Researcher: The target is the ribonuclease P protein component from a bacterium of the candidate phyla.
Target sequence: MLPKIVRLRHQSDFARLSVKGRPLYGPFCILRAWKSGSTPSKIGFVASGKMFRKATERNLVRRRMREAFRPLLSKVPHGYDMIFVARPEAKKADFGEMRKSLEHLIEKMPKEMERPYIRRPKAPKSRKGQIEYAKQLGVQRPPGRPPQEKKKS
Starting binder: NKEKEEFYEKAVGVLDILEEDLEKGIATAEEVKEVLEFYEKVIFKKMKELGFTEDESLPIISRYAILEEMLELLKKQ

Co-folded model of the target and the binder:
Amino acid sequence: MLPKIVRLRHQSDFARLSVKGRPLYGPFCILRAWKSGSTPSKIGFVASGKMFRKATERNLVRRRMREAFRPLLSKVPHGYDMIFVARPEAKKADFGEMRKSLEHLIEKMPKEMERPYIRRPKAPKSRKGQIEYAKQLGVQRPPGRPPQEKKKS
Amino acid sequence: NKEKEEFYEKAVGVLDILEEDLEKGIATAEEVKEVLEFYEKVIFKKMKELGFTEDESLPIISRYAILEEMLELLKKQ
Repeated sequence: MLPKIVRLRHQSDFARLSVKGRPLYGPFCILRAWKSGSTPSKIGFVASGKMFRKATERNLVRRRMREAFRPLLSKVPHGYDMIFVARPEAKKADFGEMRKSLEHLIEKMPKEMERPYIRRPKAPKSRKGQIEYAKQLGVQRPPGRPPQEKKKS
Repeated sequence: NKEKEEFYEKAVGVLDILEEDLEKGIATAEEVKEVLEFYEKVIFKKMKELGFTEDESLPIISRYAILEEMLELLKKQ
């Protein structure tokens, strides 16, 4: 098990990571990370129900990734929030190959976080724009949040 | 291929809005659940119809996975 102090646990940390995080792709997982300033760095492991239908499979894959990662903890630089998202290949991965791939991601992470961030254009912010957007996707209405306040001219 | 790119841009826009609301602390568990269900019932099916490969789907699926975890955290509050 990872020490409690390095575990990514708060919803707000996940939300910031989701917004600010950049992906690095490995053969067995996707690392999303950002330079948060956390000391020590915070690490989380997730397995999607989209990729792993059974809860037992998700628990197993998360556990396998944590075990593979545990010896690498001392190699993680301070100041990062990190989430490893399992790919389907992680379920049957050779343990040594999984650890090696995680190590490569950790080594590449700091340089990737220093690259200029190019933010993609956002979807329409108004409720009218969101409804039209959902119609173009073949849905009746967009789910979720009411639109942001309209801009003044 | 142009159709796939346009669909992708629109799909990620839904995630962008929700993630910003989550960062601001104004999104609810119900709203996260609605977006996850929208993805499961509509978006992922449409991606298959448009011929998205597994690799092409990874950016969206990784964000979906994080939202699933956030939903579980919000339910505990």
Every structure here is a computed model, and every effect on binding is an estimate from such models that no experiment has tested.

Researcher: Take E9N first, in helix 1 of the binder. Would that substitution have let the binder hold the target more firmly?

Modeller: No, the prediction is that it holds about as firmly as before, so the starting design stays the current lead. E9 forms a salt bridge with target R120, and its backbone hydrogen-bonds to target Y133. N9 keeps only a hydrogen bond to R120. Asparagine is polar but uncharged, so the charge at this spot probably matters little to the total.

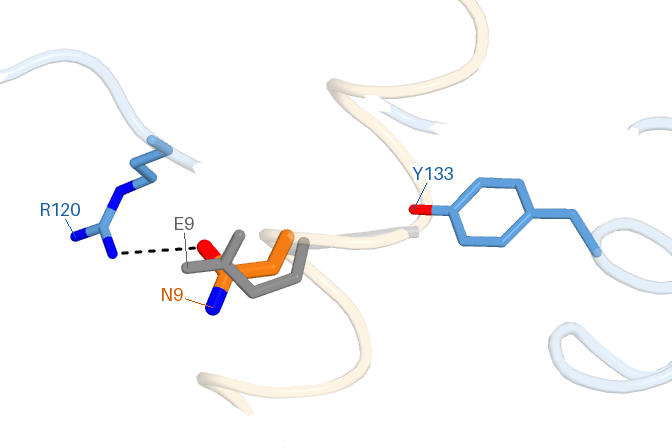
Close-up of E9N, with the old side chain in gray, the new one in orange and target residues R120 and Y133 in blue. Dashes in these pictures mark polar contacts in a single prediction; the discussion ignores those that don't recur across predictions.

Researcher: Next is E5F, near the start of helix 1. Rank it against the current lead: which is predicted to bind more strongly?

Modeller: Neither; the two look equivalent in the predictions, and the lead is unchanged. E5 has no lasting contact with the target, and neither does F5. Nearby, binder V12 and D16 pick up target R120, while the backbone bond from E9 to Y133 disappears. A side chain that meets nothing on the target probably has little to offer, whether charged or aromatic.

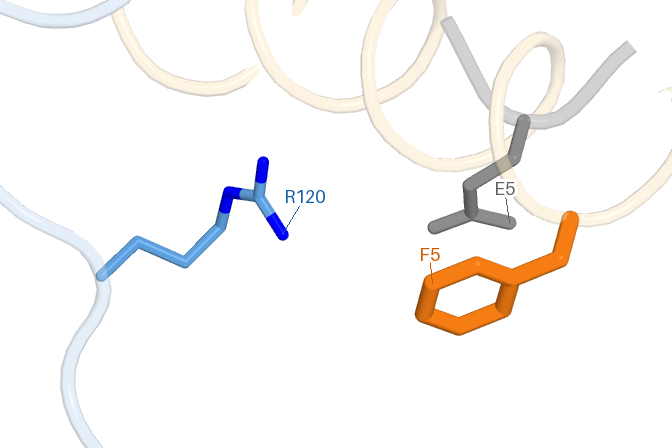
Close-up of E5F beside target residue R120.

Researcher: R63D reverses a charge in the middle of helix 3. What is its net effect on predicted binding?

Modeller: No net effect is predicted, and the lead stays as it was. R63 lies against target R32, two positive charges side by side. D63 turns that into a salt bridge, as opposite charges should. Yet helix 1 loses contacts in the same model, including K10's hydrogen bond to target Q136, and those losses may offset the local gain.

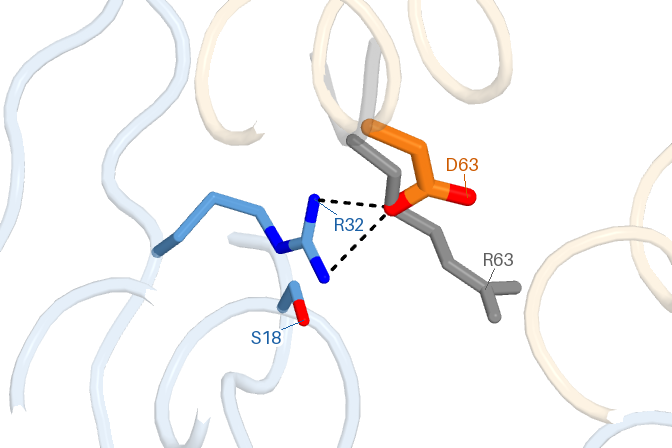
Close-up of R63D with target residues S18 and R32.

Researcher: E68R is another charge reversal on helix 3. Does it strengthen or weaken the modelled complex?

Modeller: It weakens it, by a plain margin, so E68 stays. That glutamate hydrogen-bonds to target S48 and to the backbone of target G49. R68 finds no lasting partner, and the neighbouring A65 loses its contact with S48 too. The target loop also carries K50, so a positive side chain is probably a poor match here.

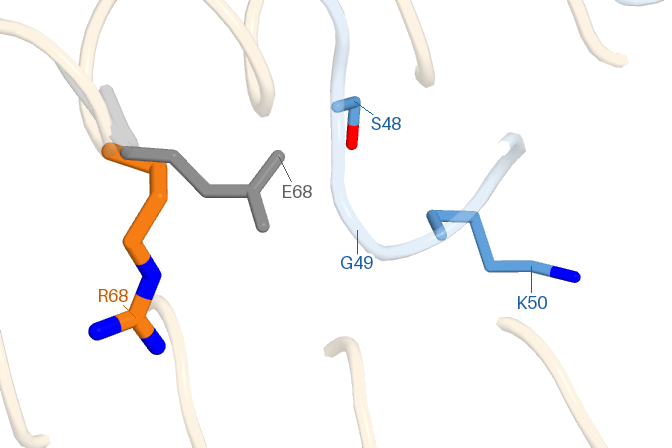
Close-up of E68R with target residues S48, G49 and K50.

Researcher: Now K10P, in helix 1. Does the binder then bind the target more or less avidly?

Modeller: More avidly, by prediction, and K10P becomes the current lead. The gain isn't obvious from position 10 itself. K10 touches target Y133 and Q136 and hydrogen-bonds to both, through its backbone to Y133; P10 keeps only the contact with Y133. Elsewhere, I17, V42 and I66 gain nonpolar contacts with target P147, L137 and V85, which may make up the difference.

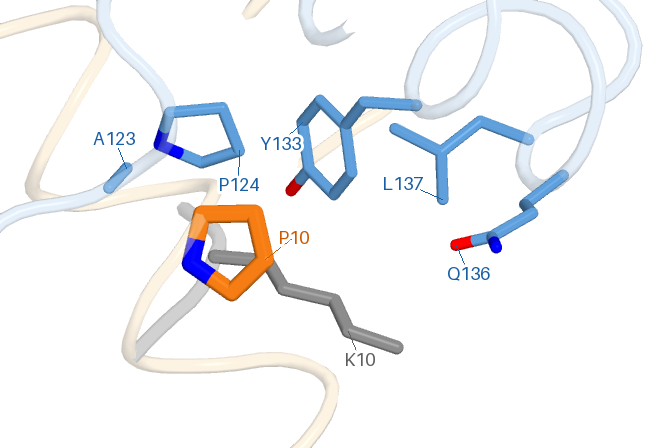
Close-up of K10P with target residues A123, P124, Y133, Q136 and L137.

Researcher: On that lead, consider the triple mutant E9V+R63M+I66Q: one change in helix 1, two in helix 3. Would the binder hold on more firmly?

Modeller: No, far less firmly, according to the predictions, and all three are dropped. In the lead, E9 sits loosely near target P121 and A123, R63 is close to R32, and I66 rests against I83 and V85. The mutant's modelled placement is too uncertain to read new contacts from. Polar glutamine is probably a poor substitute for isoleucine beside I83 and V85, but the trio can't show which change does the harm.

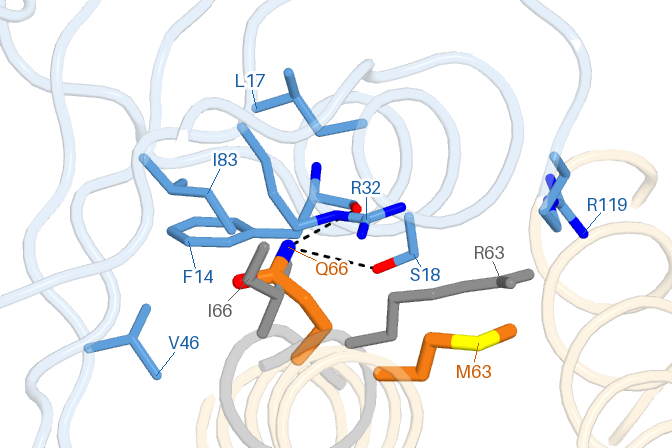
Close-up of I66Q and R63M with target residues including F14, R32, V46 and I83.

Researcher: L58M swaps one nonpolar side chain for another in helix 3. Which ranks higher, the mutant or the current lead?

Modeller: The lead is predicted to bind much more strongly, so L58 stays. L58 nestles against target Y25 and I30; M58 keeps I30 but loses Y25. I66 also gives up its contact with target V85. The leucine probably fills this nonpolar spot better, though the lost contacts look small for so large a drop.

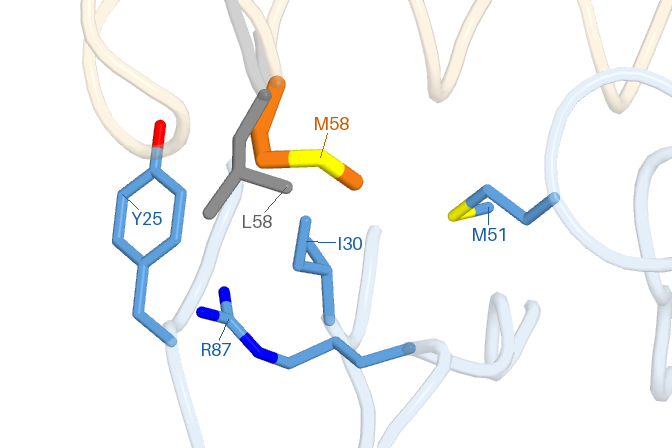
Close-up of L58M with target residues Y25, I30, M51 and R87.

Researcher: One position along is P59F. What does it do to predicted binding overall?

Modeller: A net loss, of plain size, so the lead keeps P59. The proline only grazes target Y25, while F59 makes a firmer contact with target P23. On contacts alone that looks like a gain, so they don't explain the result. The larger aromatic ring may simply be too bulky here.

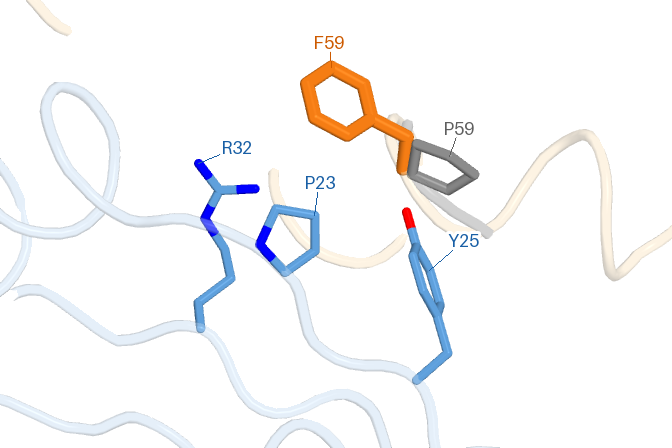
Close-up of P59F with target residues P23, Y25 and R32.

Researcher: L74I is at the far end of helix 3. Does it strengthen or weaken the complex?

Modeller: It is predicted to weaken it, plainly but not drastically, and L74 is retained. Both leucine and isoleucine lie against target Q11, and they match in size and polarity, so the local contact explains nothing. Farther away, I17 loses target P147 and E23 loses R16, while I66 gains S18. That mixture doesn't settle the cause.

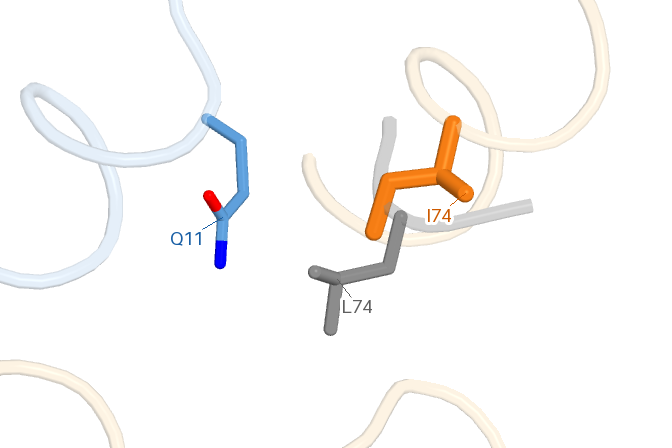
Close-up of L74I with target residue Q11.

Researcher: Now the triple mutant E20V+L22Q+K46F, with two changes in helix 1 and one in helix 2. Is the binding more avid or less?

Modeller: Much less avid, by prediction, so none is carried forward. E20 has salt bridges to target K122 and K125, which V20 can't form. Q22 gains contact with target A15, but F46 loses K46's contact with L137. The whole binder also settles differently, and F7 comes away from L137. Losing nonpolar contact around L137 may contribute, but the three effects can't be separated.

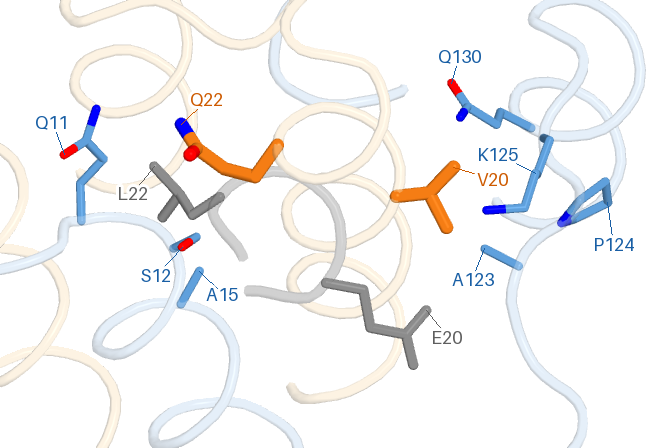
Close-up of E20V and L22Q, the old binder laid onto the new pose, with target residues including Q11, A15, K122's neighbour A123 and K125.

Researcher: What about E9L+E20D+F44H, spread over helices 1 and 2? Would this mutant grip the target more firmly?

Modeller: No, less firmly, by a plain margin in the predictions, and the lead stands. L9 gains contact with target R120 and P121, and H44 still touches K50 as F44 does. D20, however, comes only loosely near K125, where E20 bridges both K122 and K125; its shorter side chain probably reaches less well. The binder's placement shifts as well, so no single substitution can be blamed.

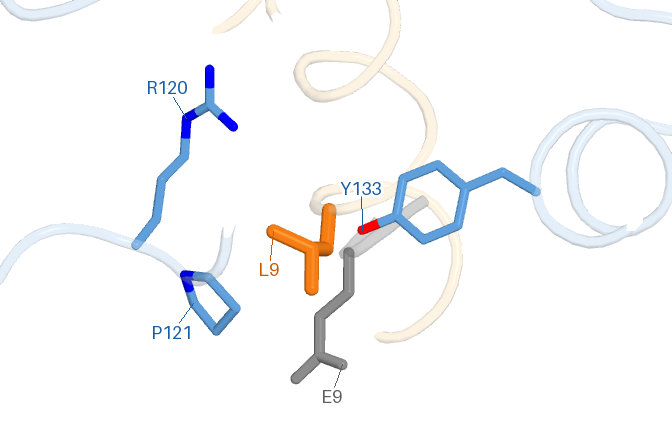
Close-up of E9L with target residues R120, P121 and Y133.

Researcher: L73E puts a charge near the end of helix 3. How does it rank against the current lead?

Modeller: The lead is predicted to bind far more strongly, and L73 stays. The leucine is pressed against target Q11 and F14. E73 loses both and comes only loosely near target R9. A charged side chain is probably a poor replacement for a nonpolar one beside the aromatic ring of F14, and the nearby arginine doesn't make up for it.

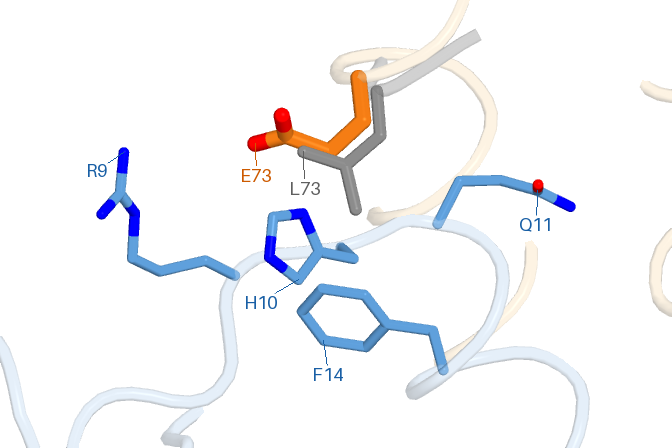
Close-up of L73E with target residues R9, H10, Q11 and F14.

Researcher: P10M+G13L+F44E makes two changes in helix 1 and one in helix 2. What is the net effect?

Modeller: A large net loss is predicted, so all three are set aside. Yet the local contacts look richer: M10 touches target Y133 and V139, L13 reaches A123, and E44 forms a salt bridge with K50. Those contacts don't explain the loss. Leucine may be too bulky in place of G13, but the combination leaves that open.

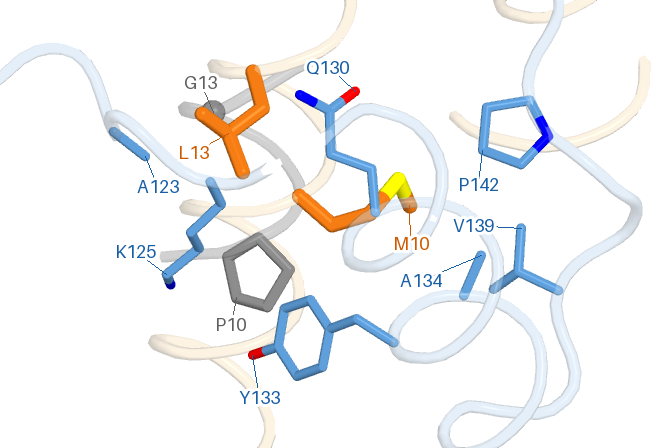
Close-up of P10M and G13L with target residues including A123, Y133, A134 and V139.

Researcher: P10K+G13A+E20K also works on helix 1, and puts the original lysine back at position 10. Does it strengthen or weaken the complex?

Modeller: It strengthens it, by prediction, and this triple mutant becomes the current lead. K10 now lies against target L137 instead of Y133, and A13 takes up the contact with Y133. K20 gives up E20's salt bridges to K122 and K125 and meets nothing lasting. The binder shifts, and V14 gains L137. Small, nonpolar alanine may suit the spot beside Y133, but the three changes are untested separately.

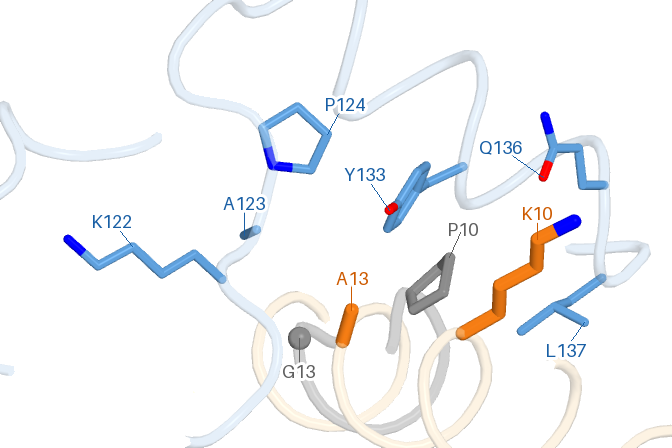
Close-up of P10K and G13A with target residues including K122, A123, Y133 and L137.

Researcher: On the new lead, V12S+L58R+E69D changes one residue in helix 1 and two in helix 3. More avid, or less?

Modeller: Far less avid, it seems from the predictions, so the lead is unchanged. V12 sits loosely by target R120 and P121, L58 rests on I30 and R87, and E69 touches F14 and V46. The mutant has no reliable modelled placement, so its new contacts can't be read. R58 would bring a positive charge towards R87, a likely problem, though not one isolated here.

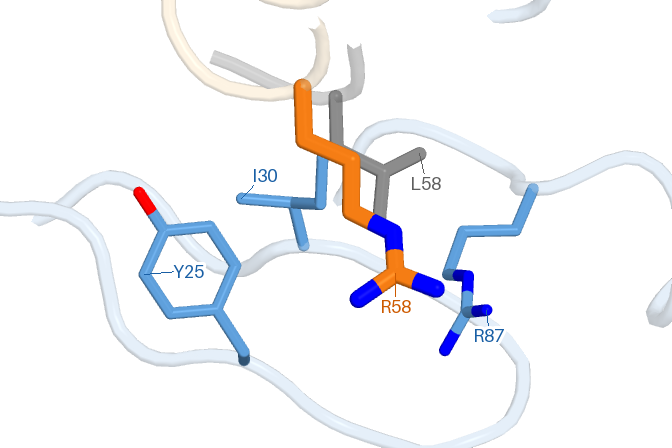
Close-up of L58R with target residues Y25, I30 and R87.

Researcher: E9I+F38W+M70F places one substitution in each helix. Would it hold the target more firmly?

Modeller: No, much less firmly, the predictions say, and the lead keeps all three original residues. I9 trades E9's contact with target P121 for loose ones near K122 and Y133. W38 still meets V139, as F38 does. F70 keeps Q11 and A15 but loses F14, and V14 loses L137. Those lost nonpolar contacts may matter, but the blame can't be divided.

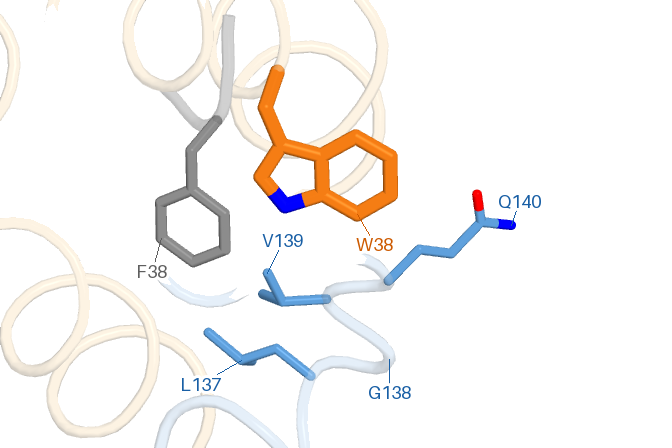
Close-up of F38W with target residues L137, G138, V139 and Q140.

Researcher: Which design finishes as the overall best?

Modeller: The P10K+G13A+E20K mutant, predicted to bind better than the start. Since position 10 is lysine again, it differs from the start only by G13A+E20K.
Final binder: NKEKEEFYEKAVAVLDILEKDLEKGIATAEEVKEVLEFYEKVIFKKMKELGFTEDESLPIISRYAILEEMLELLKKQ

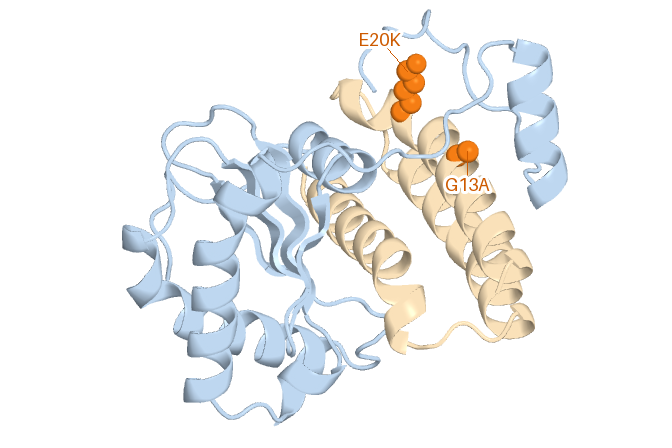
The whole final complex, with the target in pale blue, the binder in pale orange and the side chains that differ from the start as orange spheres.

Researcher: So what does this target want from a binder?

Modeller: Above all, the predictions favor a nonpolar face on helix 3. L58 meets target I30 and R87, I66 meets F14, I83 and V85, and L73 and M70 meet Q11 and F14. Keep leucine at 58 and 73: L58M and L73E each lose heavily alone. L74 is also best left, since even isoleucine costs something. Polar glutamine at 66 and phenylalanine at 70 appear only in losing combinations, so the case against them is weaker.

Beside that face, position 68 favors glutamate, which hydrogen-bonds to target S48 and G49; arginine there is worse. P59 is better kept than replaced by phenylalanine.

Helix 1 covers target Y133 and L137, and is harder to read. At 13, alanine belongs to a winning trio and leucine to a losing one, which hints at a small side chain. At 10, proline beats lysine in the starting design, yet lysine returns in the best one, so the choice seems to depend on its surroundings. At 20, the salt bridges to target lysines look dispensable, since the best design has lysine there.

Some positions are tolerant: E5F, E9N and R63D change little. What to avoid, then, is polar or charged groups in the nonpolar face of helix 3, and trusting a new contact by itself: P59F gains one and is still predicted to bind worse.